Interviewer: The target is a cupin domain-containing protein from Oceanospirillaceae, possibly just one domain of it.

Target sequence: MTRIDLIKMEGARVARISLAPGEISPNHYHTEVVENVVCLAGKLEIRFDDSSKTEVLVPGNIYEIKPEEPHFLINLCDSTSEYLLVQKGAYDFVPAQ

Starting nanobody, numbered sequentially along the chain: QVQLVESGGGLVQAGGSLRLSCAASGFTVSDYEMYWYRQAPGKEREWVAAIAANIDFGEYADSVKGRFTISRDNAKNTVYLQMNSLKPEDTAVYYCYVWVNRDYWGQGTQVTVSA

Designer: Every structure and binding outcome here is computed, and nothing has been measured.

Interviewer: What does the binder's Ala50 to Asp do in the first round?

Designer: Predicted affinity decreases. Ala50, in CDR2, only grazes the target's Arg13 and Tyr91, whereas Asp forms salt bridges with its Lys8 and Arg13. The binder's Glu33 and Glu59 already pair with those residues, so a third acid may bring more crowding and cost more in shed water than it repays.

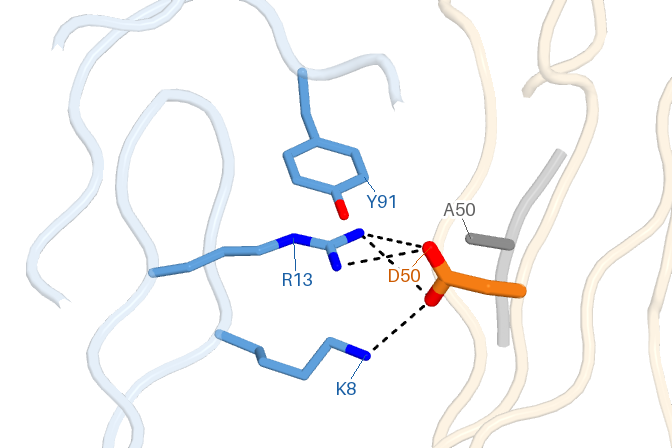
Ala50 to Asp beside the target's Lys8, Arg13 and Tyr91, with the old side chain gray, the new one orange and target residues blue. The close-ups each come from a single predicted structure, whose polar contacts are dashed; the description keeps to bonds found in a majority of the models.

Interviewer: What about Phe57 to Tyr together with Tyr97 to Met?

Designer: The modelled interface deteriorates. In CDR2, Tyr57 keeps the contacts with the target's Lys8 and Met9 and adds a hydrogen bond to its Glu10 backbone. In CDR3, Met97 holds the target's Phe93 but loses Pro95. The binder's Glu33 also loses its salt bridge to Arg13. This round cannot separate the two replacements.

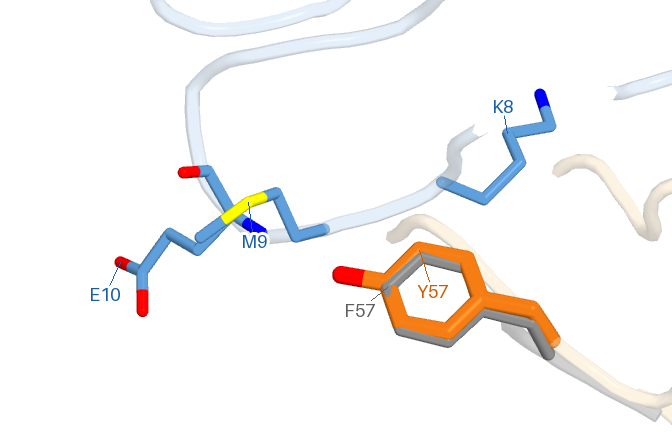
Phe57 to Tyr with the target's Lys8, Met9 and Glu10.

Interviewer: And Tyr97 to Arg alone?

Designer: It is inferior by the score. Arg also reaches the target's Phe93 but misses Pro95. Aromatic rings stack well against proline, and a flexible, charged chain is probably a poor substitute here.

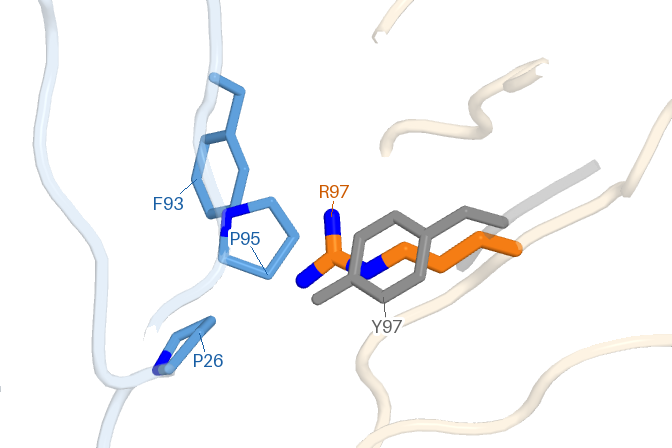
Tyr97 to Arg near the target's Pro26, Phe93 and Pro95.

Interviewer: How does Met34 to Ile fare, in CDR1?

Designer: Predicted affinity is essentially unchanged, so Met stays. Neither side chain makes lasting contact with the target. The binder's Glu33 gains a salt bridge to the target's Arg3, and the backbone of its Ala53 bonds to Asp5, without evident benefit.

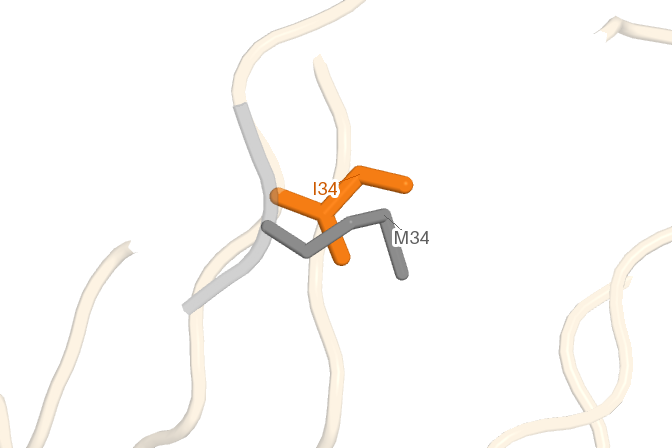
Met34 to Ile, with no target residue near enough to be drawn.

Interviewer: What happens with Glu59 to Thr?

Designer: Predicted affinity decreases. Glu59, in CDR2, forms salt bridges with the target's Lys8 and Arg13 while resting against Arg13 and Tyr91. The short, neutral Thr retains only Tyr91, which suggests that charge, reach or both matter.

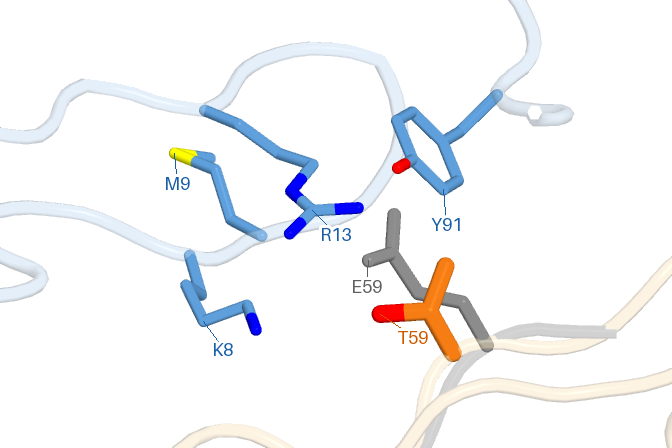
Glu59 to Thr with the target's Lys8, Met9, Arg13 and Tyr91.

Interviewer: Staying in CDR2, what about Ala53 to Thr?

Designer: The modelled interface improves, and this becomes the parent sequence. Ala only brushes the target's Asp5. Thr lies against the target's Arg3 and hydrogen bonds to Asp5 through both backbone and side chain. The backbone bond also appeared with Met34 to Ile, to no advantage, so the gain likely comes from the hydroxyl and the added packing.

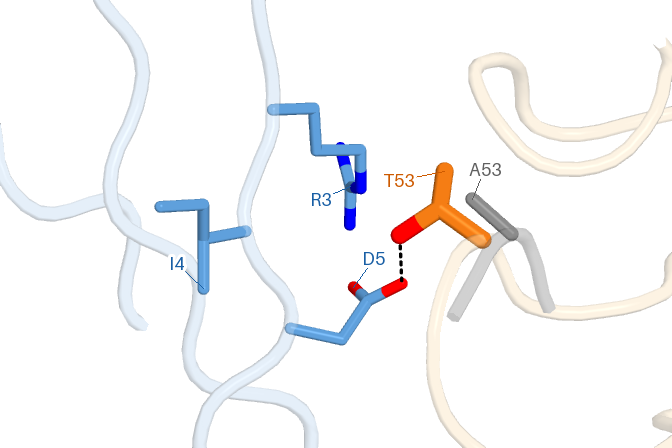
Ala53 to Thr beside the target's Arg3, Ile4 and Asp5.

Interviewer: Next comes Ile55 to Tyr, in the same loop.

Designer: That is inferior to the new parent sequence by the score. Both side chains sit against the target's Asp5, so the contacts leave the decline unexplained. The larger ring finds no additional partner.

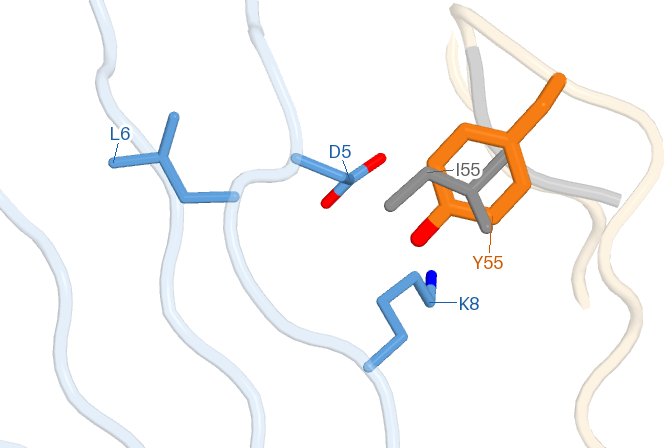
Ile55 to Tyr near the target's Asp5, Leu6 and Lys8.

Interviewer: What if Tyr32 to Leu accompanies Phe57 to Tyr?

Designer: The modelled interface holds about level, and neither is kept. Position 32, in CDR1, only skims the target's Met1 either way. Tyr57 again bonds to the target's Glu10 backbone, apparently adding little. This hints that Met97 was the liability in the earlier pair.

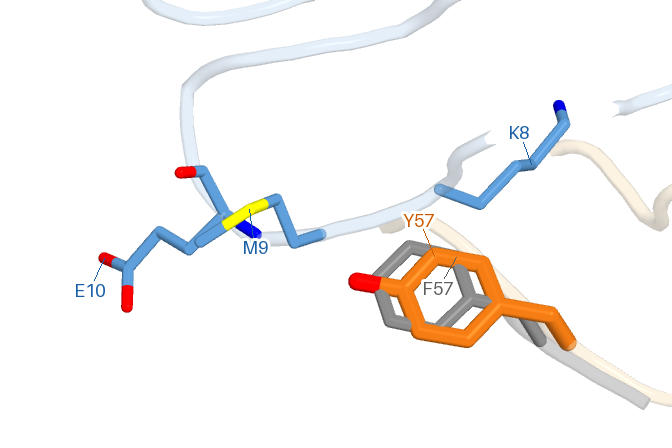
Phe57 to Tyr alongside the target's Lys8, Met9 and Glu10.

Interviewer: How about Tyr35 to Asn with Glu59 to Arg?

Designer: Predicted affinity decreases sharply. The binder has no reliable placement, so new contacts cannot be read. Asn removes a CDR1 ring that lay against the target's Phe93, and Arg puts a positive charge where an acid paired with its Lys8 and Arg13. Either could be damaging.

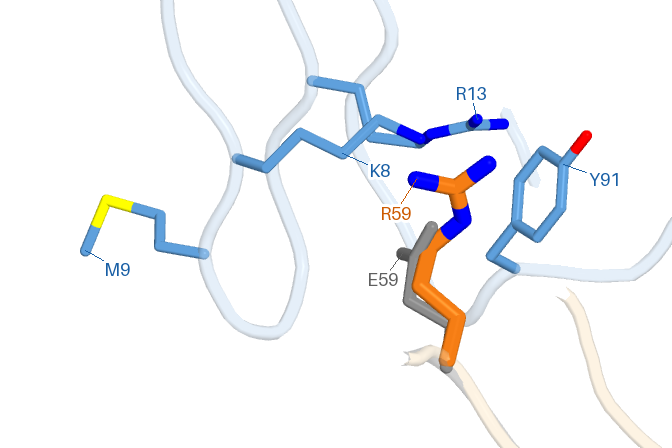
Glu59 to Arg, laid onto the parent sequence's pose, with the target's Lys8, Met9, Arg13 and Tyr91.

Interviewer: And Thr53 to Ile with Glu59 to Met?

Designer: The pair is far inferior by the score. Ile53 has no hydroxyl, loses both hydrogen bonds to the target's Asp5 and hardly reaches Arg3. Met59 still leans on the target's Arg13 and Tyr91 but cannot form salt bridges. The binder's Glu33 also lets go of Lys8, and its Asn54 loses a bond to the Asp5 backbone, so the polar network seems to loosen broadly.

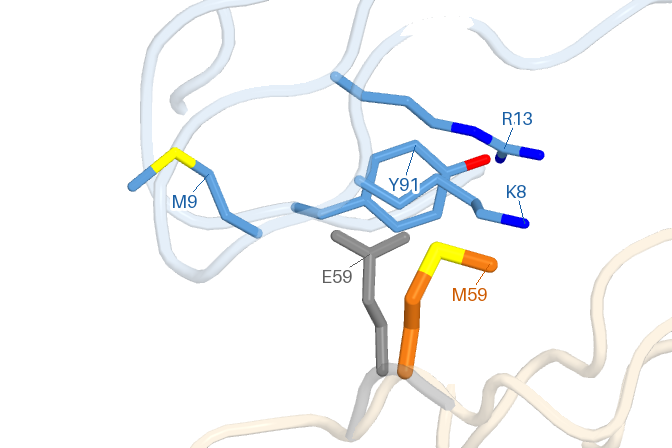
Glu59 to Met with the target's Lys8, Met9, Arg13 and Tyr91.

Interviewer: What does Glu59 to Tyr do by itself?

Designer: The modelled interface deteriorates. Tyr preserves the packing against the target's Arg13 and Tyr91, but both salt bridges go. The binder's Glu33 trades its link to Lys8 for a hydrogen bond to Tyr91, and its Asn54 leaves Asp5. With Thr inferior too, the negative charge looks like the valuable feature at 59.

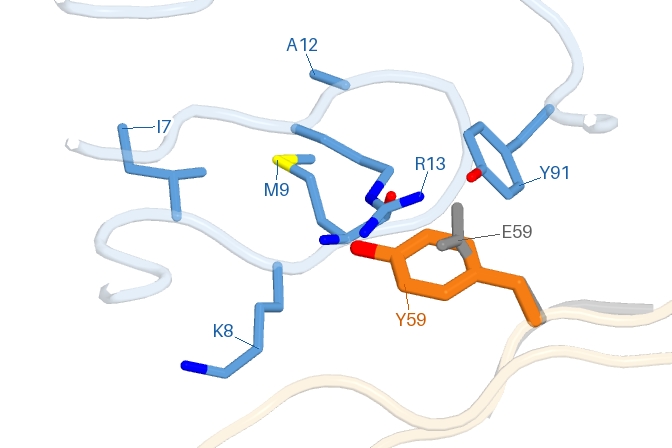
Glu59 to Tyr among target residues including Lys8, Arg13 and Tyr91.

Interviewer: Back in CDR1, what about Tyr32 to Phe?

Designer: Predicted affinity hardly moves, and the parent sequence stands. Both rings are at the fringe of the target's Met1, so the hydroxyl seems to have no job at the interface.

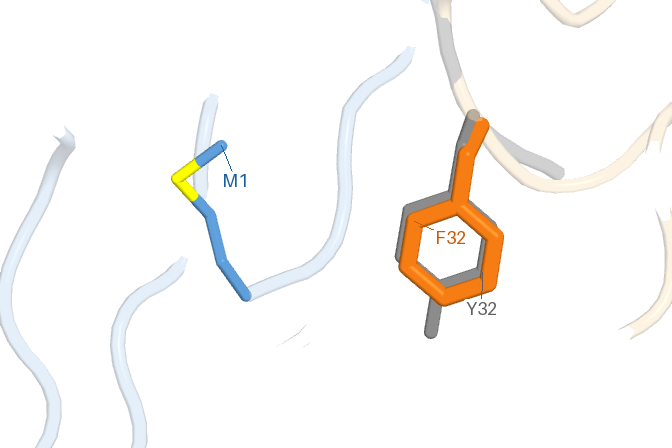
Tyr32 to Phe near the target's Met1.

Interviewer: The next round combines Glu33 to Asp and Ile55 to Val.

Designer: The modelled interface deteriorates severely, leaving no trustworthy binding arrangement. Each replacement removes one carbon. Glu33, in CDR1, bridged to the target's Lys8 and Arg13, and Ile55 rested on its Asp5. Asp may keep the charge yet fall short of its partners, though Val could share the responsibility.

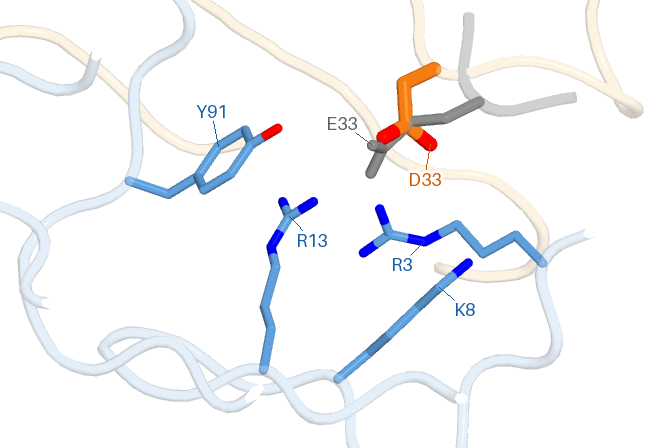
Glu33 to Asp with the target's Arg3, Lys8, Arg13 and Tyr91.

Interviewer: What comes of Tyr35 to Phe with Ala52 to Ser?

Designer: Predicted affinity increases, and both enter the parent sequence. Phe35 meets the target's Phe93 as Tyr did, and Ser52, in CDR2, touches its Lys8 as Ala did. The unchanged contacts do not explain the gain or assign it to either replacement, but the hydroxyl at 35 appears dispensable.

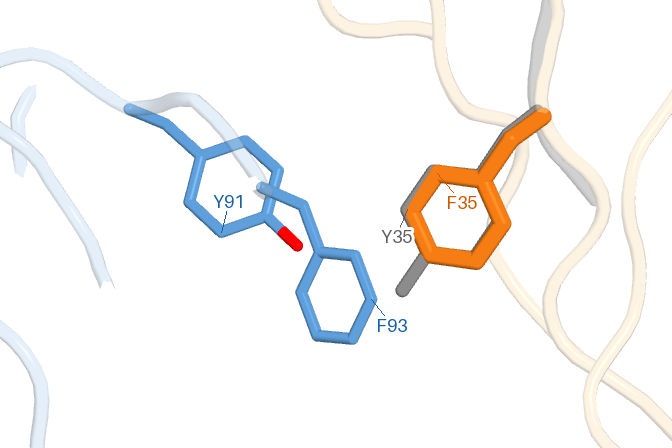
Tyr35 to Phe beside the target's Tyr91 and Phe93.

Interviewer: And Tyr97 to Met, now on its own?

Designer: By the score, it is inferior. Met loses the target's Pro95 and scarcely reaches Phe93, although the binder's Trp47 picks up contact with Phe93. Together with the Arg result, this suggests that position 97 needs a broad ring spanning both target residues.

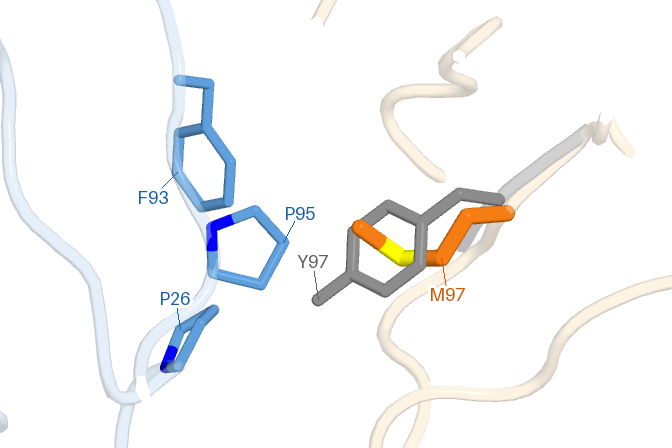
Tyr97 to Met near the target's Pro26, Phe93 and Pro95.

Interviewer: How do Glu59 to Ile and Tyr97 to Phe fare together?

Designer: Predicted affinity decreases steeply, and the model cannot place the binder with confidence. Ile cannot make salt bridges to the target's Lys8 and Arg13, while Phe retains a ring that could suit its Phe93 and Pro95. Earlier rounds make Ile59 the likelier cause, but Phe97 is not tested alone.

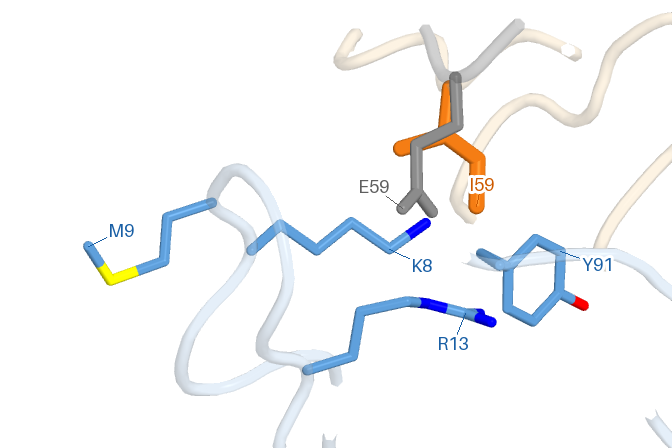
Glu59 to Ile with the target's Lys8, Met9, Arg13 and Tyr91.

Interviewer: What about Asn54 to Arg, in CDR2?

Designer: The modelled interface deteriorates. Asn nestles against the target's Ile4 and Asp5 and hydrogen bonds to the Asp5 backbone. Arg keeps no stable contact despite that nearby acid, and the binder's Ile55 loses Asp5 as well. A compact amide seems to fit the edge of this strand better than a long, charged chain.

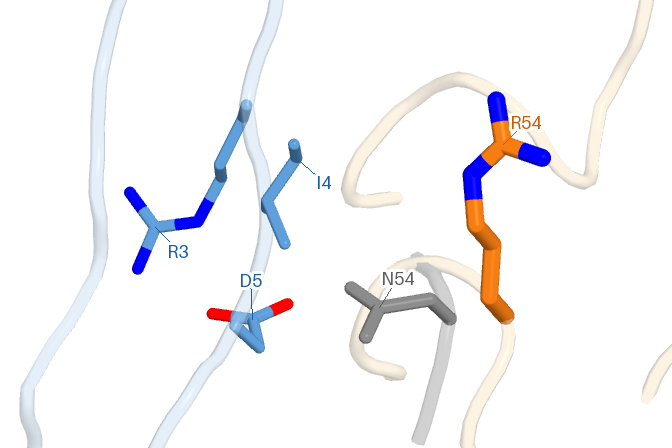
Asn54 to Arg beside the target's Arg3, Ile4 and Asp5.

Interviewer: And Tyr32 to Val with Ile55 to Leu?

Designer: This pair is superior by the score and is carried forward. Val32 is clear of the target, while Leu55 keeps the contact with its Asp5. The binder's Phe57 leaves the target's Met9 and gains Asp5 and Arg13, and the binder's Glu33 and Ser52 both release Lys8. Leucine's different branching may let CDR2 settle differently, but neither replacement is isolated.

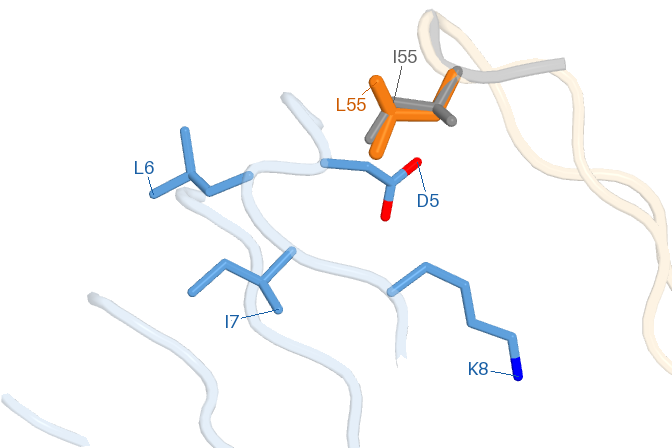
Ile55 to Leu with the target's Asp5, Leu6, Ile7 and Lys8.

Interviewer: What happens with Ser52 to Arg and Asn101 to Leu?

Designer: Predicted affinity decreases greatly. Ser52 was only just touching the target's Asp5. Arg presses against it and hydrogen bonds to Tyr91, but brings positive charge close to the target's Arg3 and Arg13. The binder's Glu33 loses its bridge to Arg13, and its Thr53 loses both bonds to Asp5. In CDR3, Leu101 gives up only a marginal contact with the target's Glu23, so repulsion and bulk at 52 are the more plausible cause.

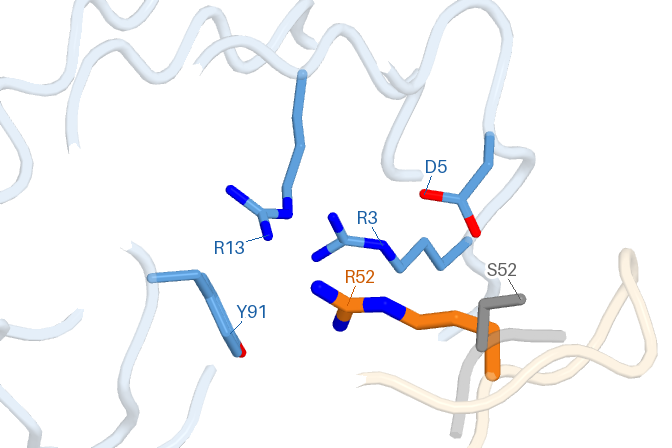
Ser52 to Arg among the target's Arg3, Asp5, Arg13 and Tyr91.

Interviewer: Which design comes out best overall?

Designer: The one carrying Tyr32 to Val, Tyr35 to Phe, Ala52 to Ser, Ala53 to Thr and Ile55 to Leu. It is far superior to the start by the score, and its interface is predicted with confidence.

Final sequence: QVQLVESGGGLVQAGGSLRLSCAASGFTVSDVEMFWYRQAPGKEREWVAAISTNLDFGEYADSVKGRFTISRDNAKNTVYLQMNSLKPEDTAVYYCYVWVNRDYWGQGTQVTVSA

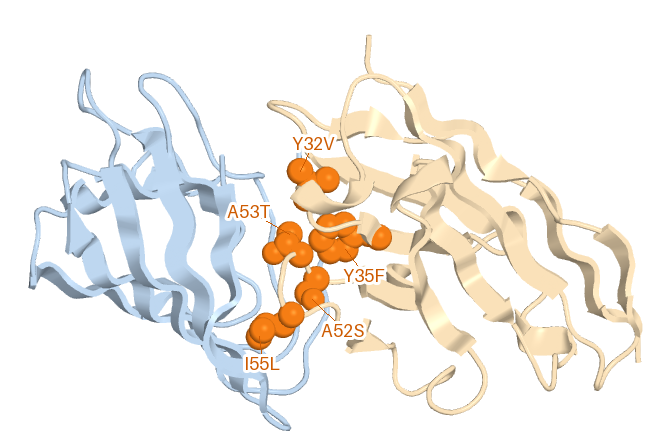
The whole final complex, with the target pale blue, the binder pale orange and side chains that differ from the start as orange spheres.

Interviewer: So what does this target want from a binder?

Designer: The predictions favor long acidic side chains facing its basic patch. The binder's Glu59 pairs with the target's Lys8 and Arg13, and Glu33 ends up with Arg3 and Arg13. Along the target's strand from Arg3 to Asp5, they favor small hydrogen-bonding residues, Thr53 and Asn54, with Leu55 and Phe57 packed alongside.

Aromatic rings cover the target's loop from Tyr91 to Pro95. The binder's Phe35 meets Phe93, and its Tyr97 spans Phe93 and Pro95. Its framework Tyr37, Trp47 and Trp105 also meet that loop, and its Trp99 lies along the target's Ile24 to Pro26, though these four are never varied. Binder position 32 appears tolerant.

The predictions disfavor removing the charge at binder position 59, adding an acid at 50, putting Arg at 54 or Tyr at 55, and giving up the ring at 97. Arg at 52 and Asp at 33 also look risky, though each is seen only in a pair.